# Designing an antibody Fv against SpoVG

A phenylalanine on a strand of septation protein SpoVG, from an unclassified Elusimicrobiota bacterium, stood out in a binding site rich in charged side chains. The binder was an antibody Fv, with VH and VL each numbered sequentially. All structures and binding outcomes here were computational predictions, and none was measured.

Target, possibly one domain of the protein: MEITEVRITPRPEEKLKAYVDITLDSCFVVHNIRIVKLEKGLRVFMPARKKEDGTYKEIAHPITSDFRKRLEEKILAAYETKSKEIA

Starting Fv: VH: QVQLVQSGAEVKKPGSSVKVSCKASGGTSDDVVYSWVRQAPGQGLEWMGGIRLYKEEINYAQKFQGRVTITADESTSTAYMELSSLRSEDTAVYYCARRDIYYEKTPSGKLTVKEIWGQGTTVTVSS VL: QSALTQPASVSASPGQSITISCTGTSSNIGDDNDVSWYQQHPGKAPKLLIFDVSYRPSGVSHRFSGSKSGNTASLTISGLQAEDEADYYCSSEASSTRYVFGTGTKVTVL

Modelled complex:
């Protein structure tokens, strides 16, 4: 499975740094991935549904370690590139 | 195999605080949840709160909001629970539980977990 | 925090099968919440038997199975053995950091 496009929409906020869209095999889009700044650095959060009690349940996510790592690396690399373009 | 070892039993006076530790050994996941659950004598299990380290997410049960603080020290693999303003109703065994989340292929596409519990810490609150 | 409803006790003879119910609402059991089952022997910590309704962690006997229909989850113990005499709790997990336990069921092996 190939990540064929990564689109970064930066946010000027303290914690939420970007929304991310990805395209898989040029045929499937995942919206509402987020880049969040935490104490330990940037993290990639999968899209989630907000439940009535205010908690979140992921609606799309990797199910293999190799794909999870490759996805996160590609997203963060695209974010770094986008950040340099607008700085 | 992951093991959790909790700090020893405590006897406390009403109005004081207690801090229970939970040290993990052997865990391998980078996505870990620590939960704190108590059980009063002859009673059922009561969830108090939890922390998911990867997301830096903490939640407390409403009953304990304002009295409980859950923290973790990743360098020592130790989780902590502090309960303040103790009352006699807080007499219970306090358990920590650790859930290691794994990104592994399953038939249903769900993530797999391993969950272990500490031995429990008895806290007695008496005048 | 509303507890999930379980029968107070269930008993059966060795070799029989039993089913323990765990009843919640459409906003927890009836929603997309994970459901887990725990076994607790006297004086011991709980042990995870089932998570995500029906998944058995490695090392848990195939005699334990879980299911869900509507607002009710069920744990089935087949081929009941003496060591199955314990307390059993269900739980509903809205997220990894928001939990509620059931009221507990004492299983007695006759």

In the starting model, VH met that phenylalanine, F45, along with nearby loops and a helical stretch carrying R68. VL faced the target's basic cluster of R49, K51 and K57. Each mutant was made from, and compared with, the baseline, meaning the best design so far.

## VH G109T

The predicted effect of VH G109T was strongly negative. G109, in CDR-H3, had only grazed target H61 and I63, and the mutant could not be placed with confidence. Such faint contacts explained little, though a branched side chain may have crowded the loop or disfavored a backbone shape open to glycine.

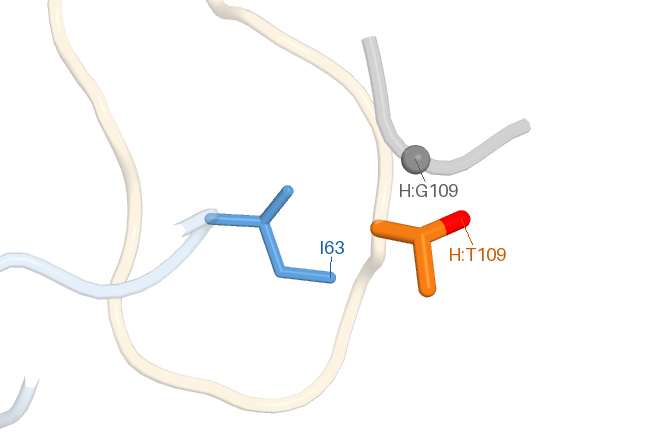
VH G109T beside target I63, overlaid on the baseline pose, with the old residue gray, the new one orange and target residues blue. The close-ups each come from a single predicted structure, whose polar contacts are dashed; the text counts only contacts that most of the models share.

## VH K105A

VH K105A ranked worse. In CDR-H3, K105 had lain against target I63 and formed a hydrogen bond with it, backbone to backbone. No reliable pose emerged with alanine. Since alanine retains the backbone groups, the likelier loss was the packing of lysine's long hydrocarbon stem.

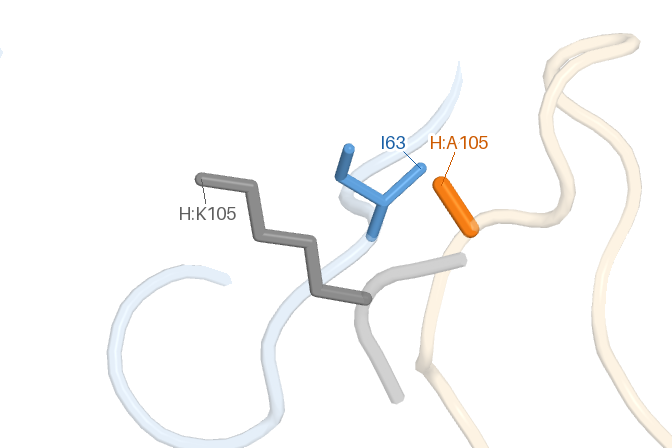
VH K105A and target I63, superimposed on the baseline pose.

## VL D32A

Replacing VL D32 with alanine had a negative predicted effect. This CDR-L1 aspartate had formed salt bridges with target R49 and K57, also resting against K57 and hydrogen bonding to it through its own backbone. The mutant's binding mode was uncertain, plausibly because a methyl group offered the basic cluster no countercharge.

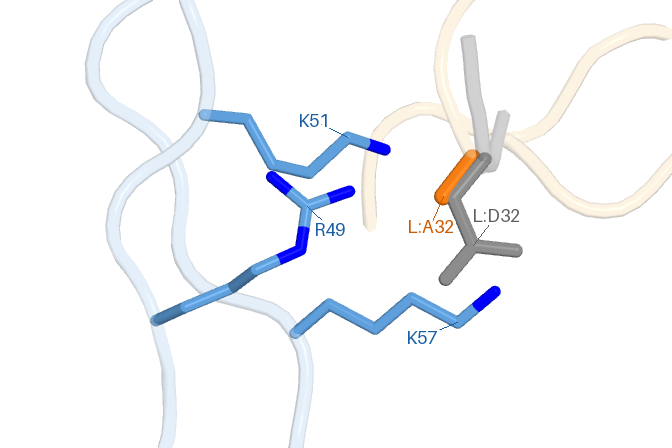
VL D32A with target R49, K51 and K57.

## VH K105G

The VH K105G mutant ranked far worse and lacked a dependable pose. Glycine removed the whole side chain that had met target I63. Its added flexibility may also have loosened the backbone pairing, which would explain a larger penalty than alanine's.

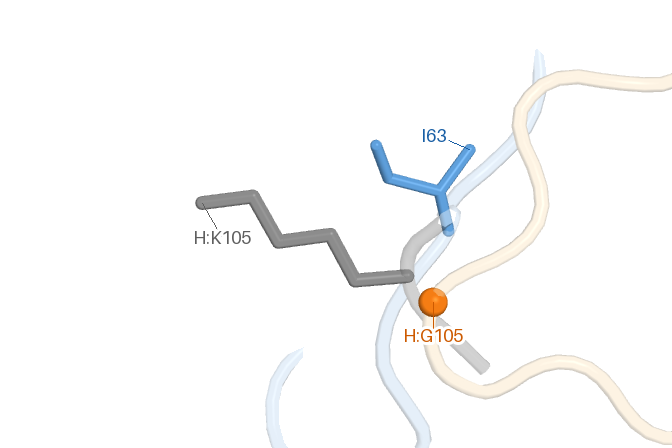
VH K105G near target I63, shown on the baseline pose.

## VH E56M

For VH E56M, the predicted effect was negative. E56, in CDR-H2, had packed against target L38 and E39 and hydrogen bonded to the backbone of E39 and K40. Methionine removed a like charge near E39, yet gave no trustworthy pose. The carboxylate's hydrogen bonds were apparently worth more than the repulsion cost.

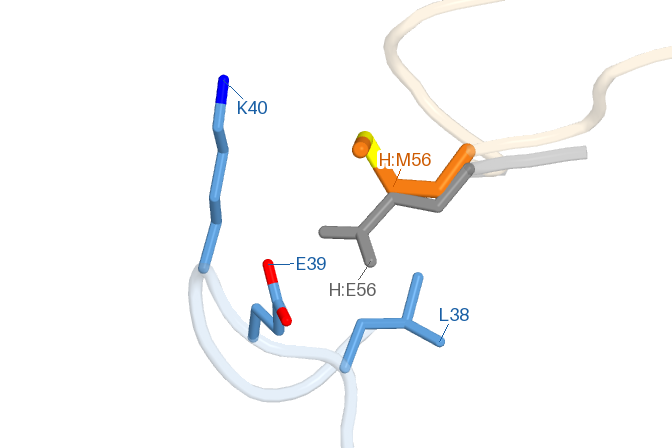
VH E56M with target L38, E39 and K40.

## VL R98Y

VL R98Y ranked about level with the baseline and was not kept. The CDR-L3 arginine had packed against target D53 and T55, forming a salt bridge with D53. Tyrosine retained only the T55 contact, while the backbone of VL D31 gained a hydrogen bond to target K51. The salt bridge thus seemed dispensable, or its loss was offset.

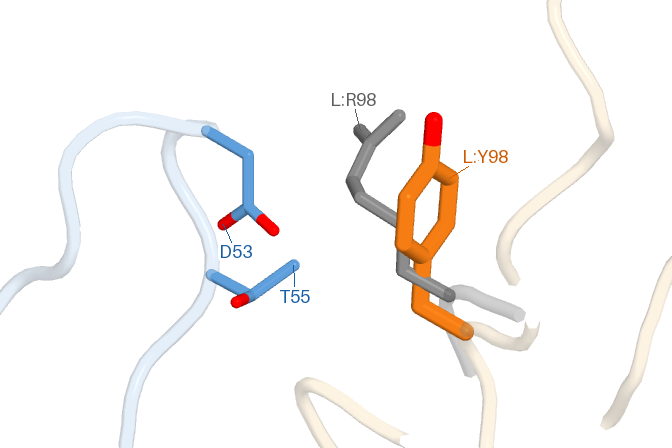
VL R98Y beside target D53 and T55.

## VL D32Q

With VL D32Q, the design ranked worse, and its placement was unresolved. Glutamine is polar but longer than aspartate and neutral, so it could not reproduce the salt bridges to target R49 and K57. Polarity alone appeared insufficient.

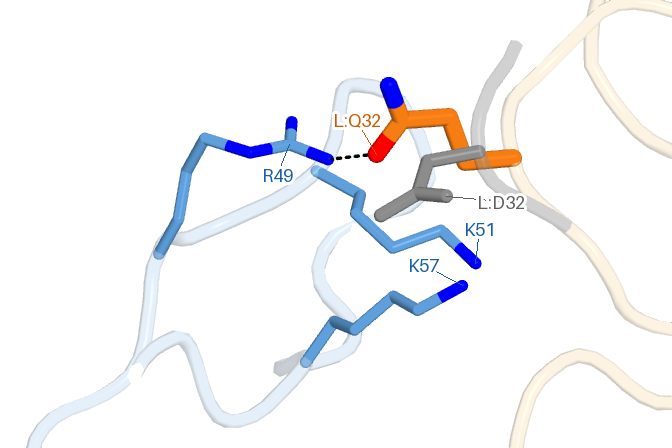
VL D32Q facing target R49, K51 and K57.

## VL D32W

The predicted effect of VL D32W was negative, with no well-defined pose. An indole ring can stack against arginine or lysine, but nothing suggested that this compensated for the lost salt bridges. Small, polar and aromatic replacements had all ranked worse here, pointing to the missing negative charge as a shared cause.

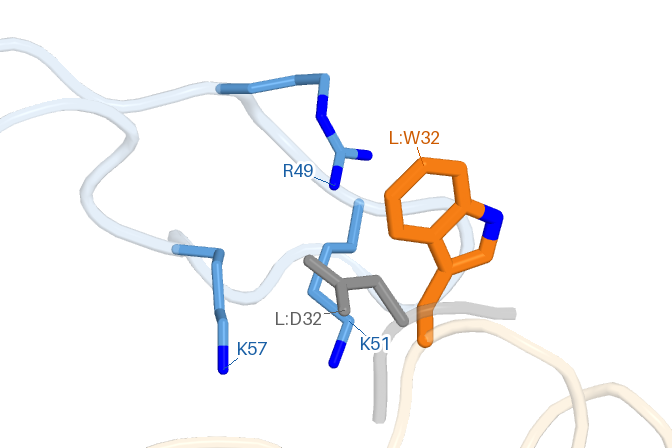
VL D32W among target R49, K51 and K57.

## VL D34T

VL D34T ranked far worse. D34, also in CDR-L1, had made a salt bridge with target K57, and the threonine mutant could not be positioned reliably. Losing that charge pair was a likely cause, although threonine's branching may also have disturbed the loop.

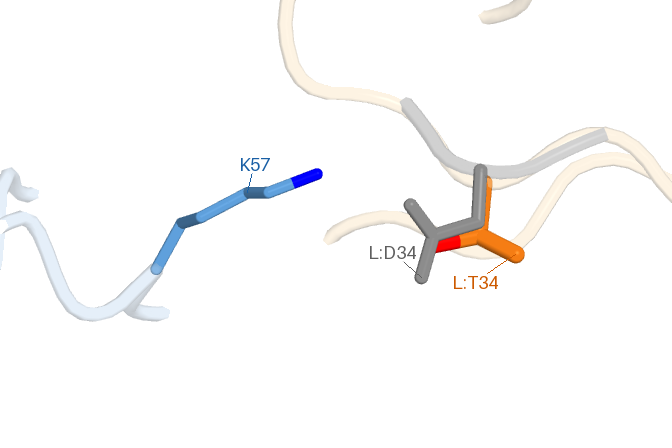
VL D34T and target K57, overlaid on the baseline pose.

## VL S95L

A large negative effect was predicted for VL S95L. This CDR-L3 serine had just brushed target T55 and Y56, and leucine left the pose in doubt. The old contacts hardly accounted for the drop, but there may have been no room for a bulky, nonpolar group against this polar surface.

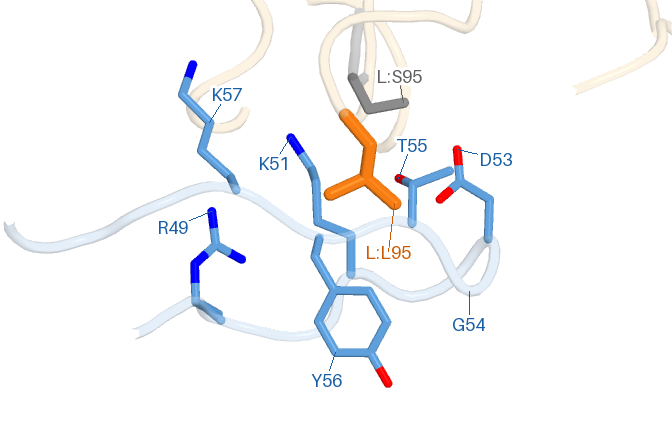
VL S95L on the baseline pose, with target R49, K51 and D53 through K57.

## VH E56Y

The VH E56Y mutant ranked far worse, yielding no credible pose. Tyrosine can hydrogen bond, but its rigid ring probably could not bring the hydroxyl to where glutamate had met the backbone of target E39 and K40.

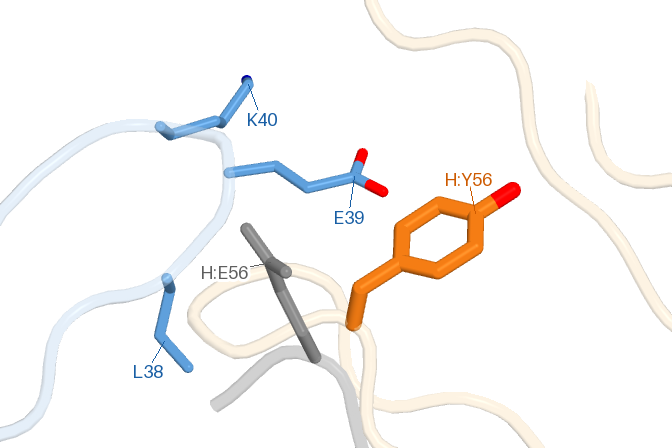
VH E56Y with target L38, E39 and K40, superimposed on the baseline pose.

## VH K55Y

VH K55Y had a strongly positive predicted effect and became the baseline. The CDR-H2 lysine had packed against target F45 and formed a salt bridge with E58. Tyrosine packed against both, and hydrogen bonded to E58 and the backbone of M46. A ring with a polar tip seemed well matched to a phenylalanine bordered by polar groups.

Nearby, VH R52 took over the salt bridge to E58, and VH Y54 gained a hydrogen bond to the backbone of target V44. Not everything helped: VH D30 moved near the like charge of target E72, and VH Y103 and L111 lost their packing against target R68 and H61, respectively.

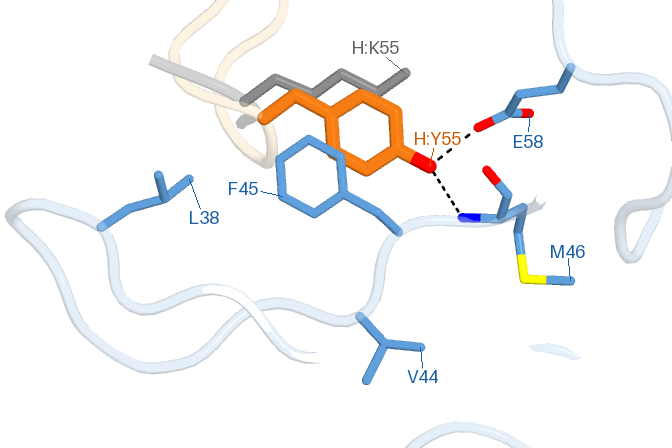
VH K55Y with target L38, V44, F45, M46 and E58.

## VH I101Q

Added to K55Y, VH I101Q ranked better and was carried forward. Neither isoleucine nor glutamine at this CDR-H3 position touched the target consistently, so direct contacts did not explain the gain.

Elsewhere, target R68 gained packing from VH Y54 and a hydrogen bond from VH Y55, while losing its salt bridge with VH D30. VH Y102 lost its packing against target P62. The replacement may have acted indirectly, by changing how the loops settled.

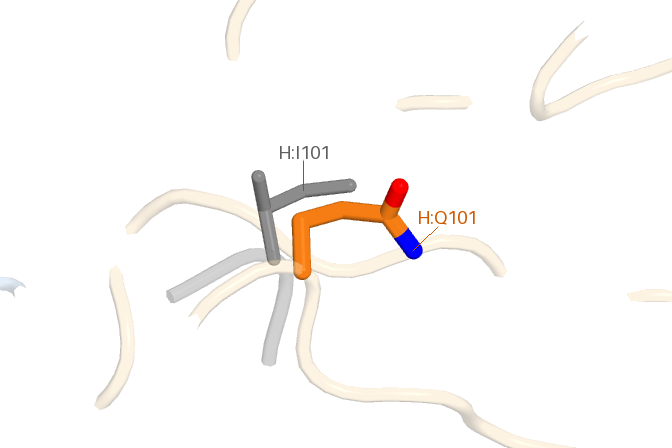
VH I101Q, with no target residue near enough to be drawn.

## VH E56Y with K55Y and I101Q

On the updated baseline, the predicted effect of VH E56Y was negative. Glutamate's packing against target L38 and E39 and its hydrogen bonds to the E39 and K40 backbone disappeared, and tyrosine found no lasting contact.

VH Y55 also lost its hydrogen bond to target R68. A new salt bridge from VH D31 to R68 and a hydrogen bond from the VL D32 backbone to target K57 evidently did not make up the difference.

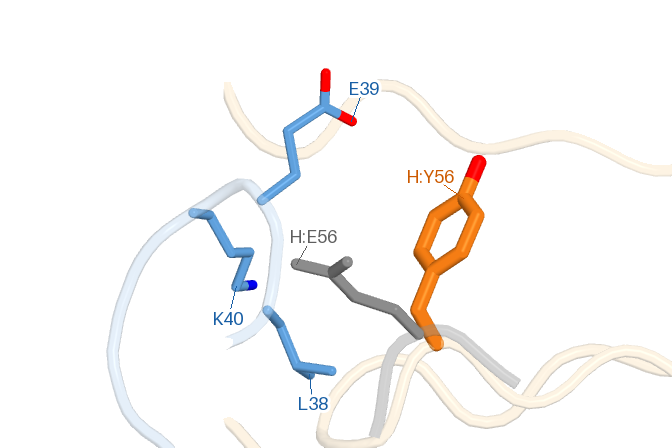
VH E56Y beside target L38, E39 and K40.

## VH Y55R

VH Y55R ranked worse. Arginine kept the packing against target F45 and formed a salt bridge with E58, but gave up tyrosine's hydrogen bonds to R68 and the M46 backbone. VH R52 lost its own salt bridge to E58, and VH Y54 no longer packed against R68.

Other contacts appeared, including the salt bridge between VH D30 and R68. Still, both lysine and arginine had ranked below tyrosine, suggesting that its shape and hydrogen bonds mattered more than a positive charge.

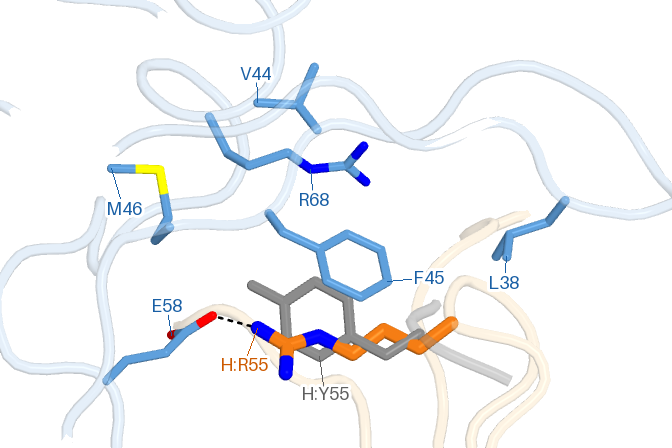
VH Y55R with target L38, V44, F45, M46, E58 and R68.

## The resulting design

The best design combined VH K55Y and VH I101Q. It ranked far better than the start, and its interface was predicted with confidence.

Final Fv: VH: QVQLVQSGAEVKKPGSSVKVSCKASGGTSDDVVYSWVRQAPGQGLEWMGGIRLYYEEINYAQKFQGRVTITADESTSTAYMELSSLRSEDTAVYYCARRDQYYEKTPSGKLTVKEIWGQGTTVTVSS VL: QSALTQPASVSASPGQSITISCTGTSSNIGDDNDVSWYQQHPGKAPKLLIFDVSYRPSGVSHRFSGSKSGNTASLTISGLQAEDEADYYCSSEASSTRYVFGTGTKVTVL

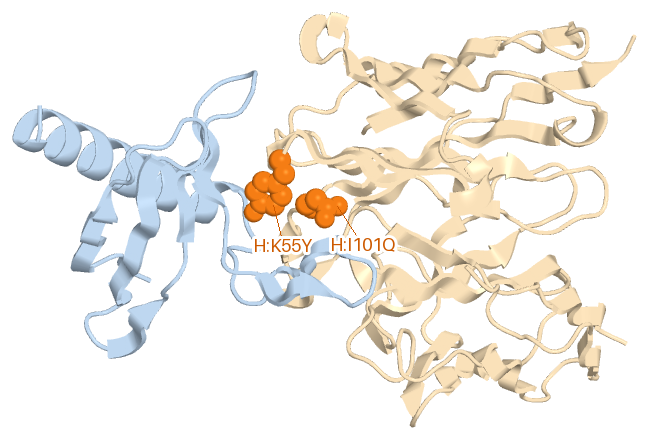
The final complex, with the target pale blue, the binder pale orange and the side chains changed from the start as orange spheres.

## What this target wants

In CDR-H2, the predictions favored tyrosine over a basic residue at VH 55, against target F45 and E58, and glutamate at VH 56, against the backbone of E39 and K40. VH R52 and Y54 supported this patch in the model, though neither was varied.

In CDR-H3, glutamine was preferred to isoleucine at VH 101, apparently indirectly. VH Y102, Y103 and L111 packed against target I63 in the final model but went untested. Shortening VH K105 and replacing VH G109 with threonine were both disfavored in the starting design.

In VL, the predictions favored aspartates at 32 and 34, opposite the target's R49, K51 and K57, and the small serine at 95, which finally hydrogen bonded to target T55. VL 98 tolerated either arginine or tyrosine. The main things to avoid, by these predictions, were neutralizing the acidic residues at VH 56, VL 32 and VL 34, and adding bulk where a small residue only skimmed the target.